Substitutions in a minibinder against a Knr4/Smi1-like protein

The target was a Knr4/Smi1-like domain-containing protein from Pseudoduganella lutea.

Target sequence: MPNDMKFSSPDRKITESDINSVEATIGLLFPSVLRRQYLQSNGGVPEPYVYEDACIDTVVCEFIPIISDRGRCTAVSMYQNLVLDKGIVFLSYFPFAIDGGGDYFFADCSTEIAEVSFFSGELRSLIPLSIGISEFWMKLKPE

Starting binder: QEEPLAERIKLFRNPGGIGYFKYRGKYYIFDFGDPDSIRPLPRSAVRRESSTHIEVPPDSARDVRRRIAEFLNA

A model of the two together, with the target as the first chain:
Amino acid sequence: MPNDMKFSSPDRKITESDINSVEATIGLLFPSVLRRQYLQSNGGVPEPYVYEDACIDTVVCEFIPIISDRGRCTAVSMYQNLVLDKGIVFLSYFPFAIDGGGDYFFADCSTEIAEVSFFSGELRSLIPLSIGISEFWMKLKPE
Amino acid sequence: QEEPLAERIKLFRNPGGIGYFKYRGKYYIFDFGDPDSIRPLPRSAVRRESSTHIEVPPDSARDVRRRIAEFLNA
């Protein structure tokens, strides 16, 4: 069991109550696997960080915090902009990570495993990775 | 007129005038002062470069974006 997902520079530690407030604000419930991620690490720079499969090959620059003490944009504001305002993906999709080119990884919160998709800005389309977020974490590899 | 390809690509710039972007799974780096300087950015260097960059608004840097589009269509 890989029990050590390593993140540097996470934002402030958050609680179940903080997550409940986020869910109420955005009108979306997180699958338990995604909720546990935020409880363990509210964002951060992943190590390892390369994602490569038959569909995409990229560098994961950051897992995005949902609440911040650093005055930065959060995954909540990105959800509001990308999903609620622009409608680039369905309402159940939550942006949890960003690659080096400014493209987002989304978790489908309507699924128990938080299925991962990658939105390609150049293709203007969502590319399903056909794995849940736990497997996504395990697939990250070093350069 | 067709939407230019480079307007669909997110462009990033650091305070020193170095830019980078991703296209079709590959990363490229260049000097904003010399758009002909476009060259591959190794994947191992992407996080270091990105940490000091901010996104250039889509409606800005028109000459640079045109040169990027020319490079990508060559």

All structures and effects described here were predicted computationally, and none was measured.

Mutant 1. F12W and R47S were made together. Binder Phe12, in the first strand, had packed on target Gly101. Binder Arg47, in the helix, had formed a salt bridge with target Glu47, hydrogen-bonded to the Pro46 backbone and touched Tyr49, Val59 and Cys61. Predicted binding was greatly reduced, and no reliable pose emerged. Serine probably lacked the necessary reach and charge, though the bulkier tryptophan could also have interfered.

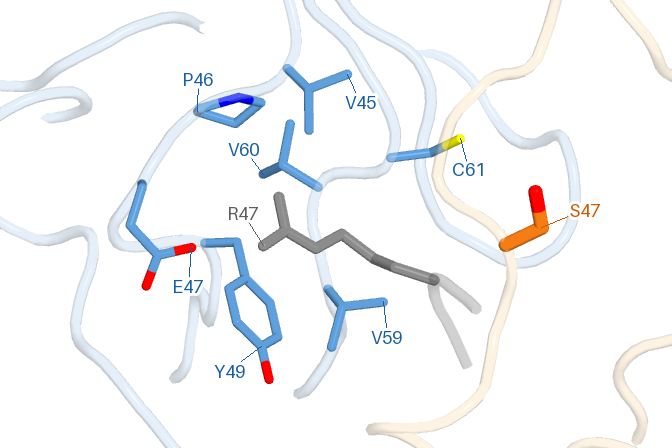
R47S near target Pro46, Glu47 and Tyr49, with the old side chain gray, the new one orange and target residues blue. Only one of the repeated predictions is pictured each time, with dashes for its possible hydrogen bonds; the discussion ignores those that don't recur across predictions.

Mutant 2. R8Y altered a loop residue that had hydrogen-bonded to the backbone of target Glu122, and Y20R a second-strand residue that had packed on Gly100 and bonded to its backbone. By the model, the mutant was far less likely to bind. It had no dependable placement, and the two effects could not be separated.

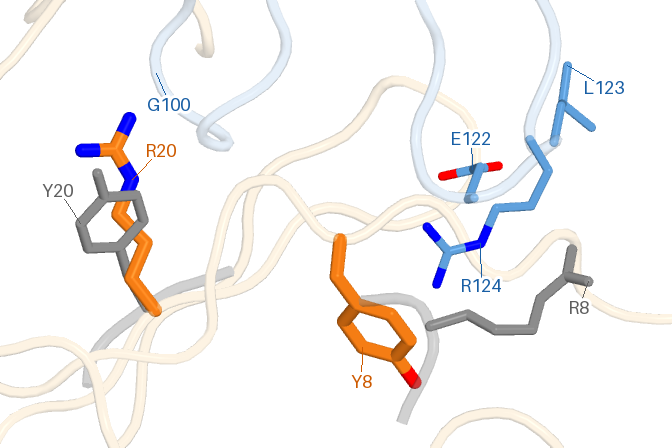
R8Y and R20 from Y20R, overlaid on the incumbent's pose near target Gly100, Glu122 and Arg124.

Mutant 3. K22T replaced a second-strand lysine that had formed salt bridges with target Asp99 and Asp103 and packed on Gly101. Predicted affinity was much lower, with no convincing complex. Short, neutral threonine presumably left the acidic pair without a partner.

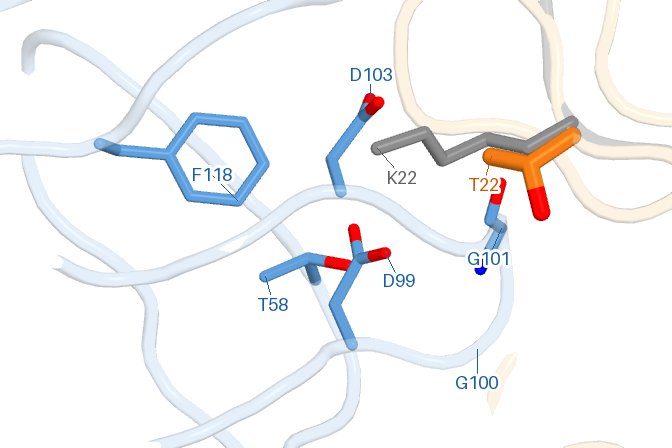
K22T overlaid on the incumbent's pose near target Asp99, Gly101 and Asp103.

Mutant 4. G25N changed a loop glycine that had only grazed target Asp57, and E49M a helix residue without persistent target contact. The mutant was superior by the score and became the incumbent. Binder Asn25 hydrogen-bonded to the backbones of target Cys55 and Asp57 and packed on Ile56 and Asp57, while Met49 made no lasting contact. Binder Arg24 also gained a salt bridge to Glu122. The new amide, well suited to exposed backbone, seemed the likelier cause.

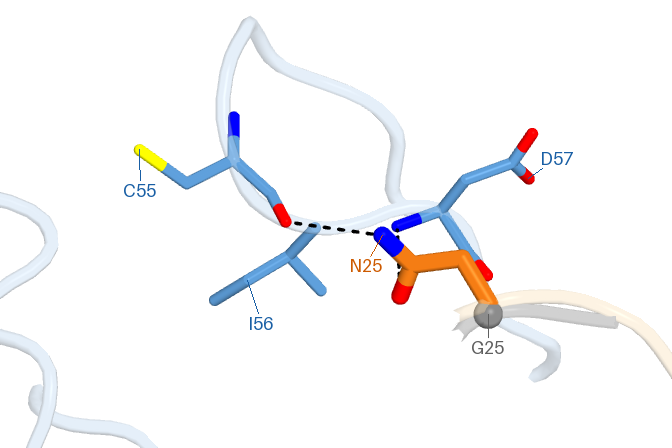
G25N beside target Cys55, Ile56 and Asp57.

Mutant 5. K10Y replaced a loop lysine that had rested on target Gly102 and hydrogen-bonded to its backbone. Predicted binding was sharply reduced, and the pose became uncertain. A rigid, neutral ring may have been a poor substitute for a flexible amine near this acidic stretch.

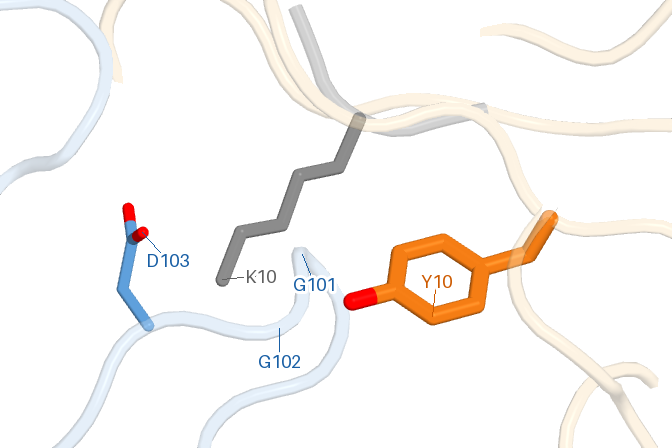
K10Y overlaid on the incumbent's pose near target Gly101, Gly102 and Asp103.

Mutant 6. F12L removed the ring lying on target Gly101, and K22N the charge paired with Asp99 and Asp103. The model found this mutant far less likely to bind and could not place it reliably. Given mutant 3, losing the lysine may have been enough, so leucine could not be judged.

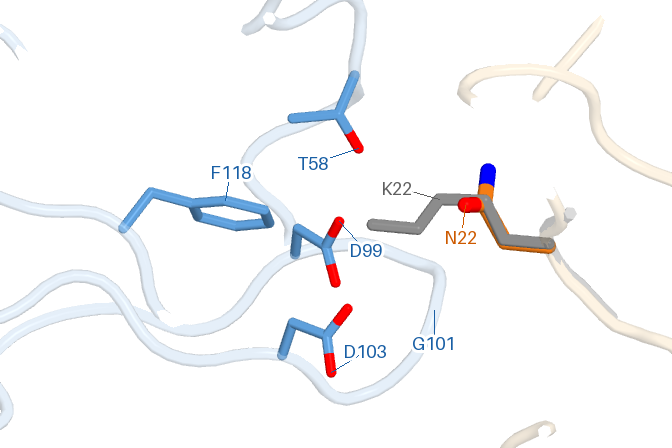
K22N overlaid on the incumbent's pose near target Asp99, Gly101 and Asp103.

Mutant 7. R8H was combined with R43W. Binder Arg8 had contacted target Glu122 and Arg124. Binder Arg43, in the helix, had formed salt bridges with Glu52, Asp57 and Glu143 and packed against Val50 and Val59. The result was far inferior by the score. His8 bonded to Arg124 but left Glu122, and Trp43 kept the packing with only a backbone hydrogen bond to Glu143 in place of the salt bridges. Lost polar contacts at either site could have been responsible.

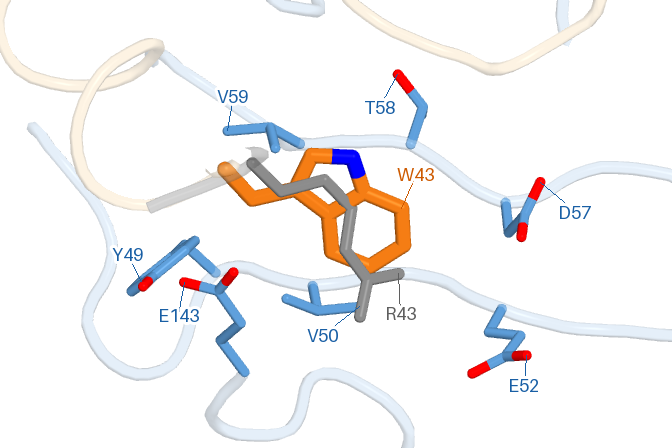
R43W among target Val50, Glu52, Asp57, Val59 and Glu143.

Mutant 8. N25G reverted the asparagine that had engaged target Cys55, Ile56 and Asp57, leaving Met49 in place. Predicted affinity was lower. Glycine again only brushed Asp57, which supported Asn25 as the useful substitution in mutant 4.

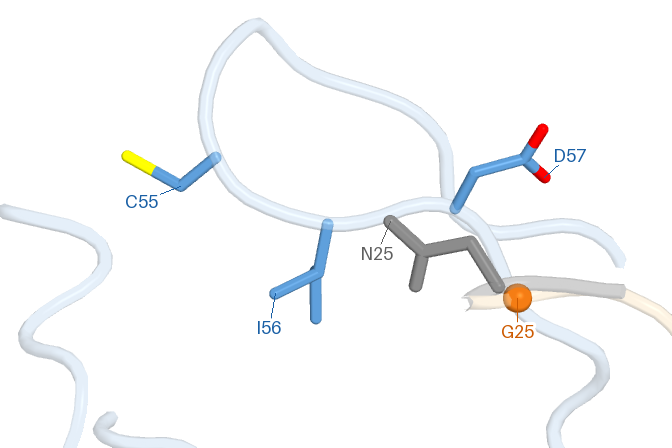
N25G beside target Cys55, Ile56 and Asp57.

Mutant 9. K10T and R24N changed two loop residues. Binder Lys10 had held target Gly102, and Arg24 had held Glu122 through a backbone hydrogen bond and a salt bridge. Predicted binding was strongly reduced. The binder adopted a different pose in which neither new residue kept a contact, suggesting that one or both long, basic side chains had helped orient it.

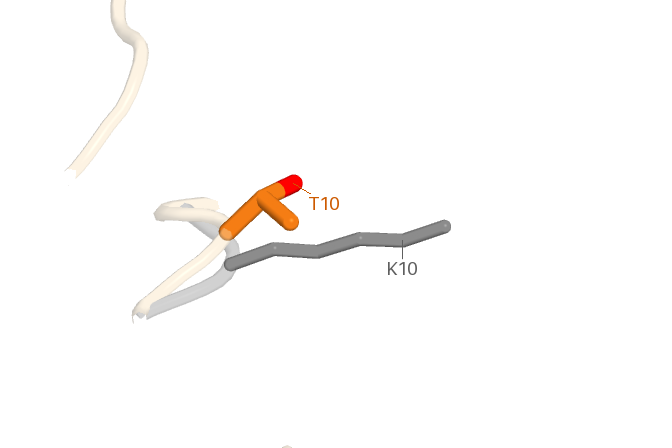
K10T with the incumbent overlaid on the mutant's pose, and no target residue near enough to draw.

Mutant 10. F12V took away the ring on target Gly101, while R43K shortened the side chain that had paired with Glu52, Asp57 and Glu143. The mutant was much less likely to bind, by the model, and no trustworthy pose was found. Keeping a positive charge at position 43 did not rescue the pair, but valine might equally have been the problem.

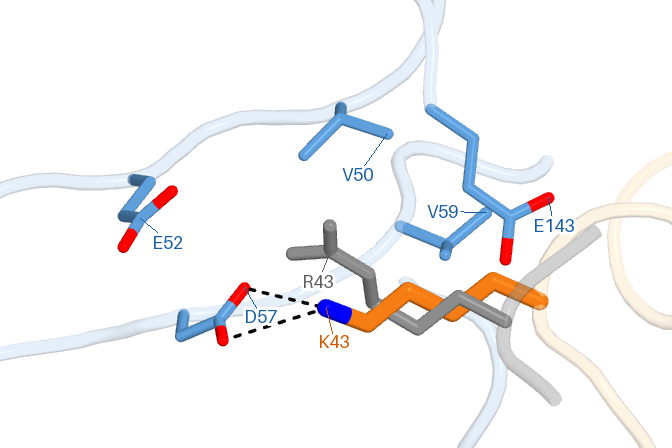
R43K near target Glu52, Asp57 and Glu143.

Mutant 11. N25G again removed the amide bonded to target Cys55 and Asp57, this time with Y27F. Binder Tyr27, in the third strand, had packed on Gly100 and hydrogen-bonded to Thr58 and the Gly100 backbone. The mutant was inferior by the score. Phe27 packed on Val59 and Gly100 without those bonds, and Gly25 hardly reached Asp57. Since N25G alone had also fallen behind, the hydroxyl's contribution remained unclear.

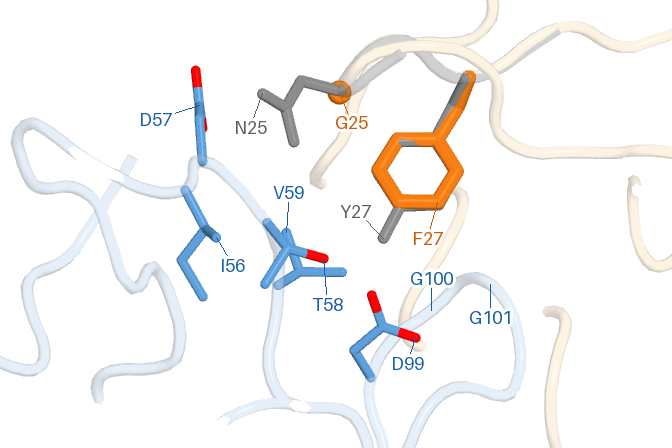
Y27F and N25G near target Ile56, Asp57, Thr58, Val59 and Gly100.

Mutant 12. F12Y added a hydroxyl to the ring on target Gly101, and Y27F removed the one bonded to Thr58 and Gly100. Predicted affinity was lower. Tyr12 gained hydrogen bonds to the backbones of Gly101 and Gly102, while Phe27 kept only its packing on Gly100. The lost bonds may have mattered more than the new ones, although neither substitution was tested alone.

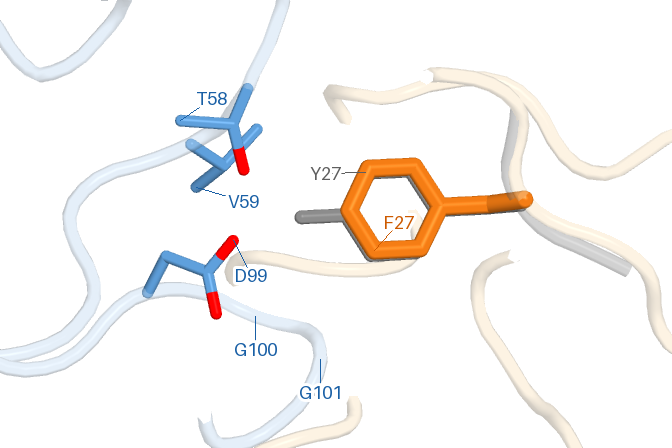
Y27F near target Thr58, Val59 and Gly100.

Mutant 13. E3Y replaced a loop glutamate that had formed a salt bridge with target Arg124, and Y27K the tyrosine held against Thr58 and Gly100. Predicted binding was greatly reduced. The binder moved to another pose, with neither new residue in stable contact. Losing the flat ring at position 27 was a plausible cause, confounded by the lost salt bridge.

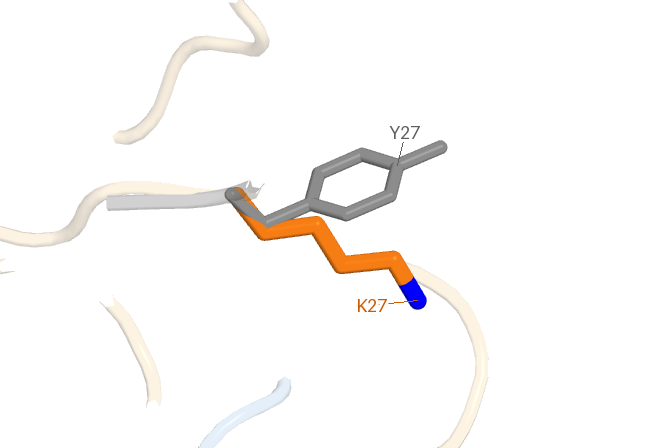
Y27K with the incumbent overlaid on the mutant's pose, and no target residue near enough to draw.

Mutant 14. E3D shortened the partner of target Arg124, and Y20H replaced the tyrosine bonded to the Gly100 backbone. By the score, the mutant was far inferior. Asp3 lost the salt bridge, His20 scarcely met Gly100, and binder Asn25 lost its backbone bonds to the target. Both replacements may simply have been too short.

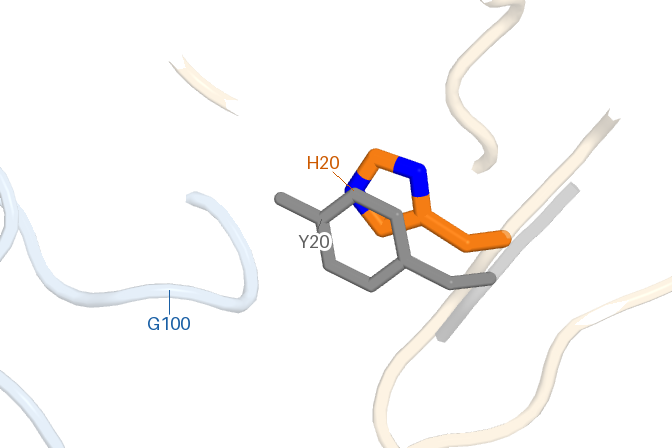
Y20H beside target Gly100.

Mutant 15. R43Y replaced the helix arginine that had lain on target Val50 and Val59 and paired with Glu52, Asp57 and Glu143. Predicted binding was improved, and this mutant became the incumbent. Tyr43 packed on Val50, Asp57, Thr58, Val59 and Glu143 and hydrogen-bonded to both the side chain and backbone of Asp57. Binder Tyr27 gained a bond to the Gly101 backbone. A ring with a well-placed hydroxyl apparently outweighed the salt bridges, and Trp43 had lacked these bonds to Asp57.

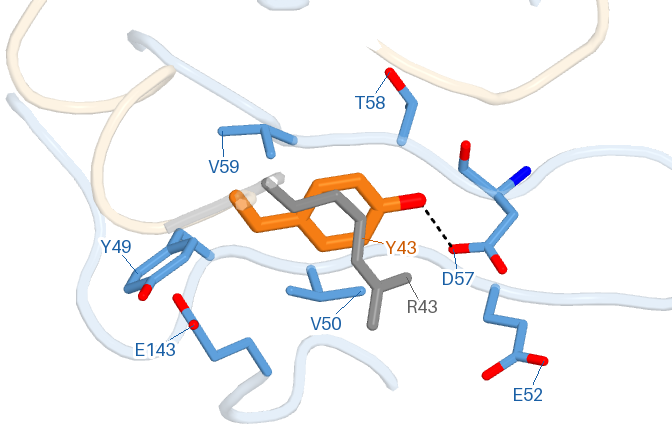
R43Y among target Val50, Asp57, Thr58, Val59 and Glu143.

Mutant 16. S44R enlarged a helix residue whose backbone had hydrogen-bonded to target Glu143. Predicted affinity was much lower. Arg44 formed salt bridges with Glu52 and Asp57 and packed on Val59, but the pose shifted and binder Tyr20, Asn25 and Tyr27 each lost a contact. Accommodating the arginine seemed to pull the binder from a better fit.

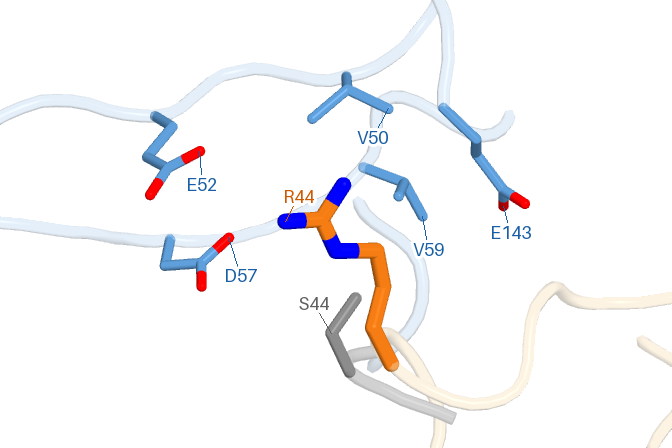
S44R near target Glu52, Asp57 and Val59, with the incumbent overlaid on the mutant's pose.

Mutant 17. I9L changed a loop residue with no lasting target contact, and Y43R reverted the tyrosine bonded to target Asp57. The model made this mutant far less likely to bind. Arg43 regained its salt bridges, but binder Asn25 and Tyr27 lost bonds to the Asp57 and Gly100 backbones. This agreed with mutant 15, though Leu9, still out of contact, may have added an indirect cost.

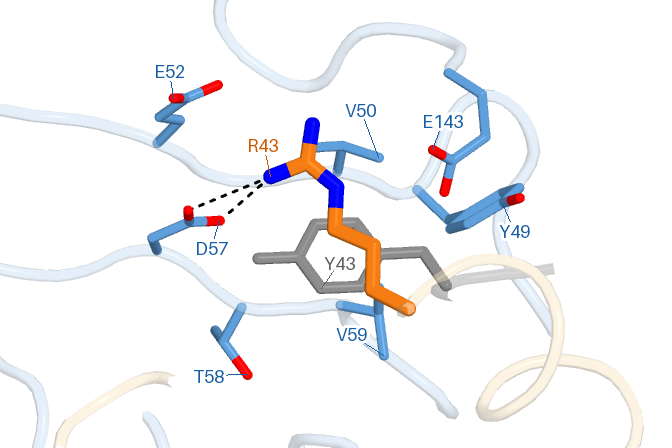
Y43R among target Val50, Glu52, Asp57, Val59 and Glu143.

Mutant 18. I18L altered a second-strand residue that had made no persistent contact with the target. Predicted binding was essentially unchanged, and the incumbent was retained. Leucine also stayed clear of the target, consistent with a conservative swap outside the interface.

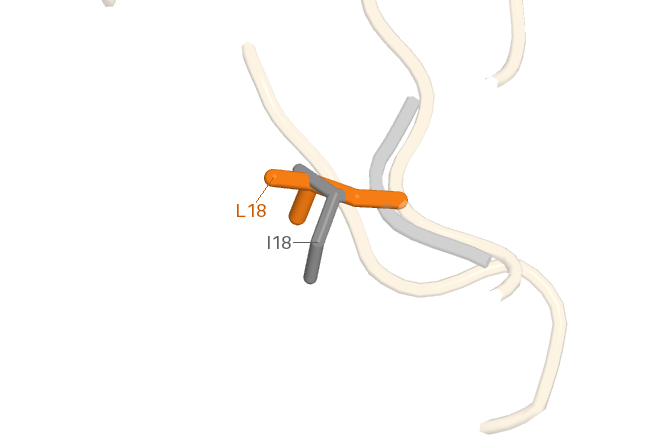
I18L, with no target residue near enough to draw.

The best design was mutant 15, carrying G25N, R43Y and E49M. It was far superior to the starting binder by the score, and its interface was predicted with confidence.

Final binder: QEEPLAERIKLFRNPGGIGYFKYRNKYYIFDFGDPDSIRPLPYSAVRRMSSTHIEVPPDSARDVRRRIAEFLNA

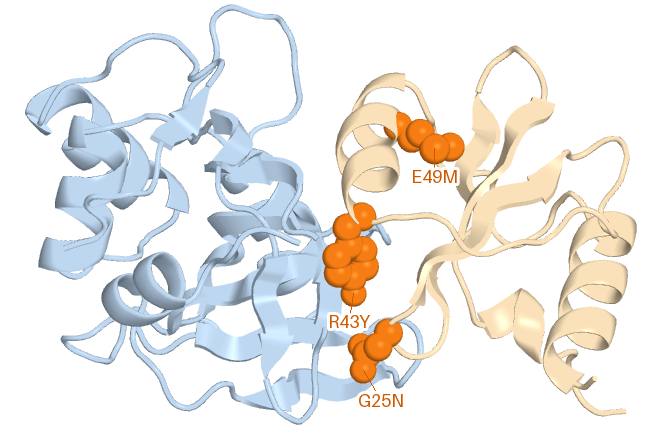
The final complex, with the target pale blue, the binder pale orange and the substituted side chains as orange spheres.

The predictions favored covering target Gly100 to Gly102, where the absence of side chains exposes the backbone, with aromatic rings at binder positions 12, 20 and 27. Tyrosine supplied backbone hydrogen bonds at the latter two, although evidence for all three rings came from paired substitutions. The flanking Asp99 and Asp103 favored Lys22, and Lys10 bonded to Gly102 and, in the final design, Asp103.

Along target Cys55 to Val59, the predictions favored neutral side chains that both packed and hydrogen-bonded: asparagine at binder position 25 and tyrosine at 43. Binder Arg24 and Arg47 contacted target Glu122 and Glu47, respectively, but were never changed alone. The model disfavored replacing either lysine with a neutral residue, returning position 25 to glycine, and putting arginine in place of the small Ser44. Salt bridges to Glu52 and Asp57 appeared to be worth less than a close fit that preserved the bonds to the target backbone.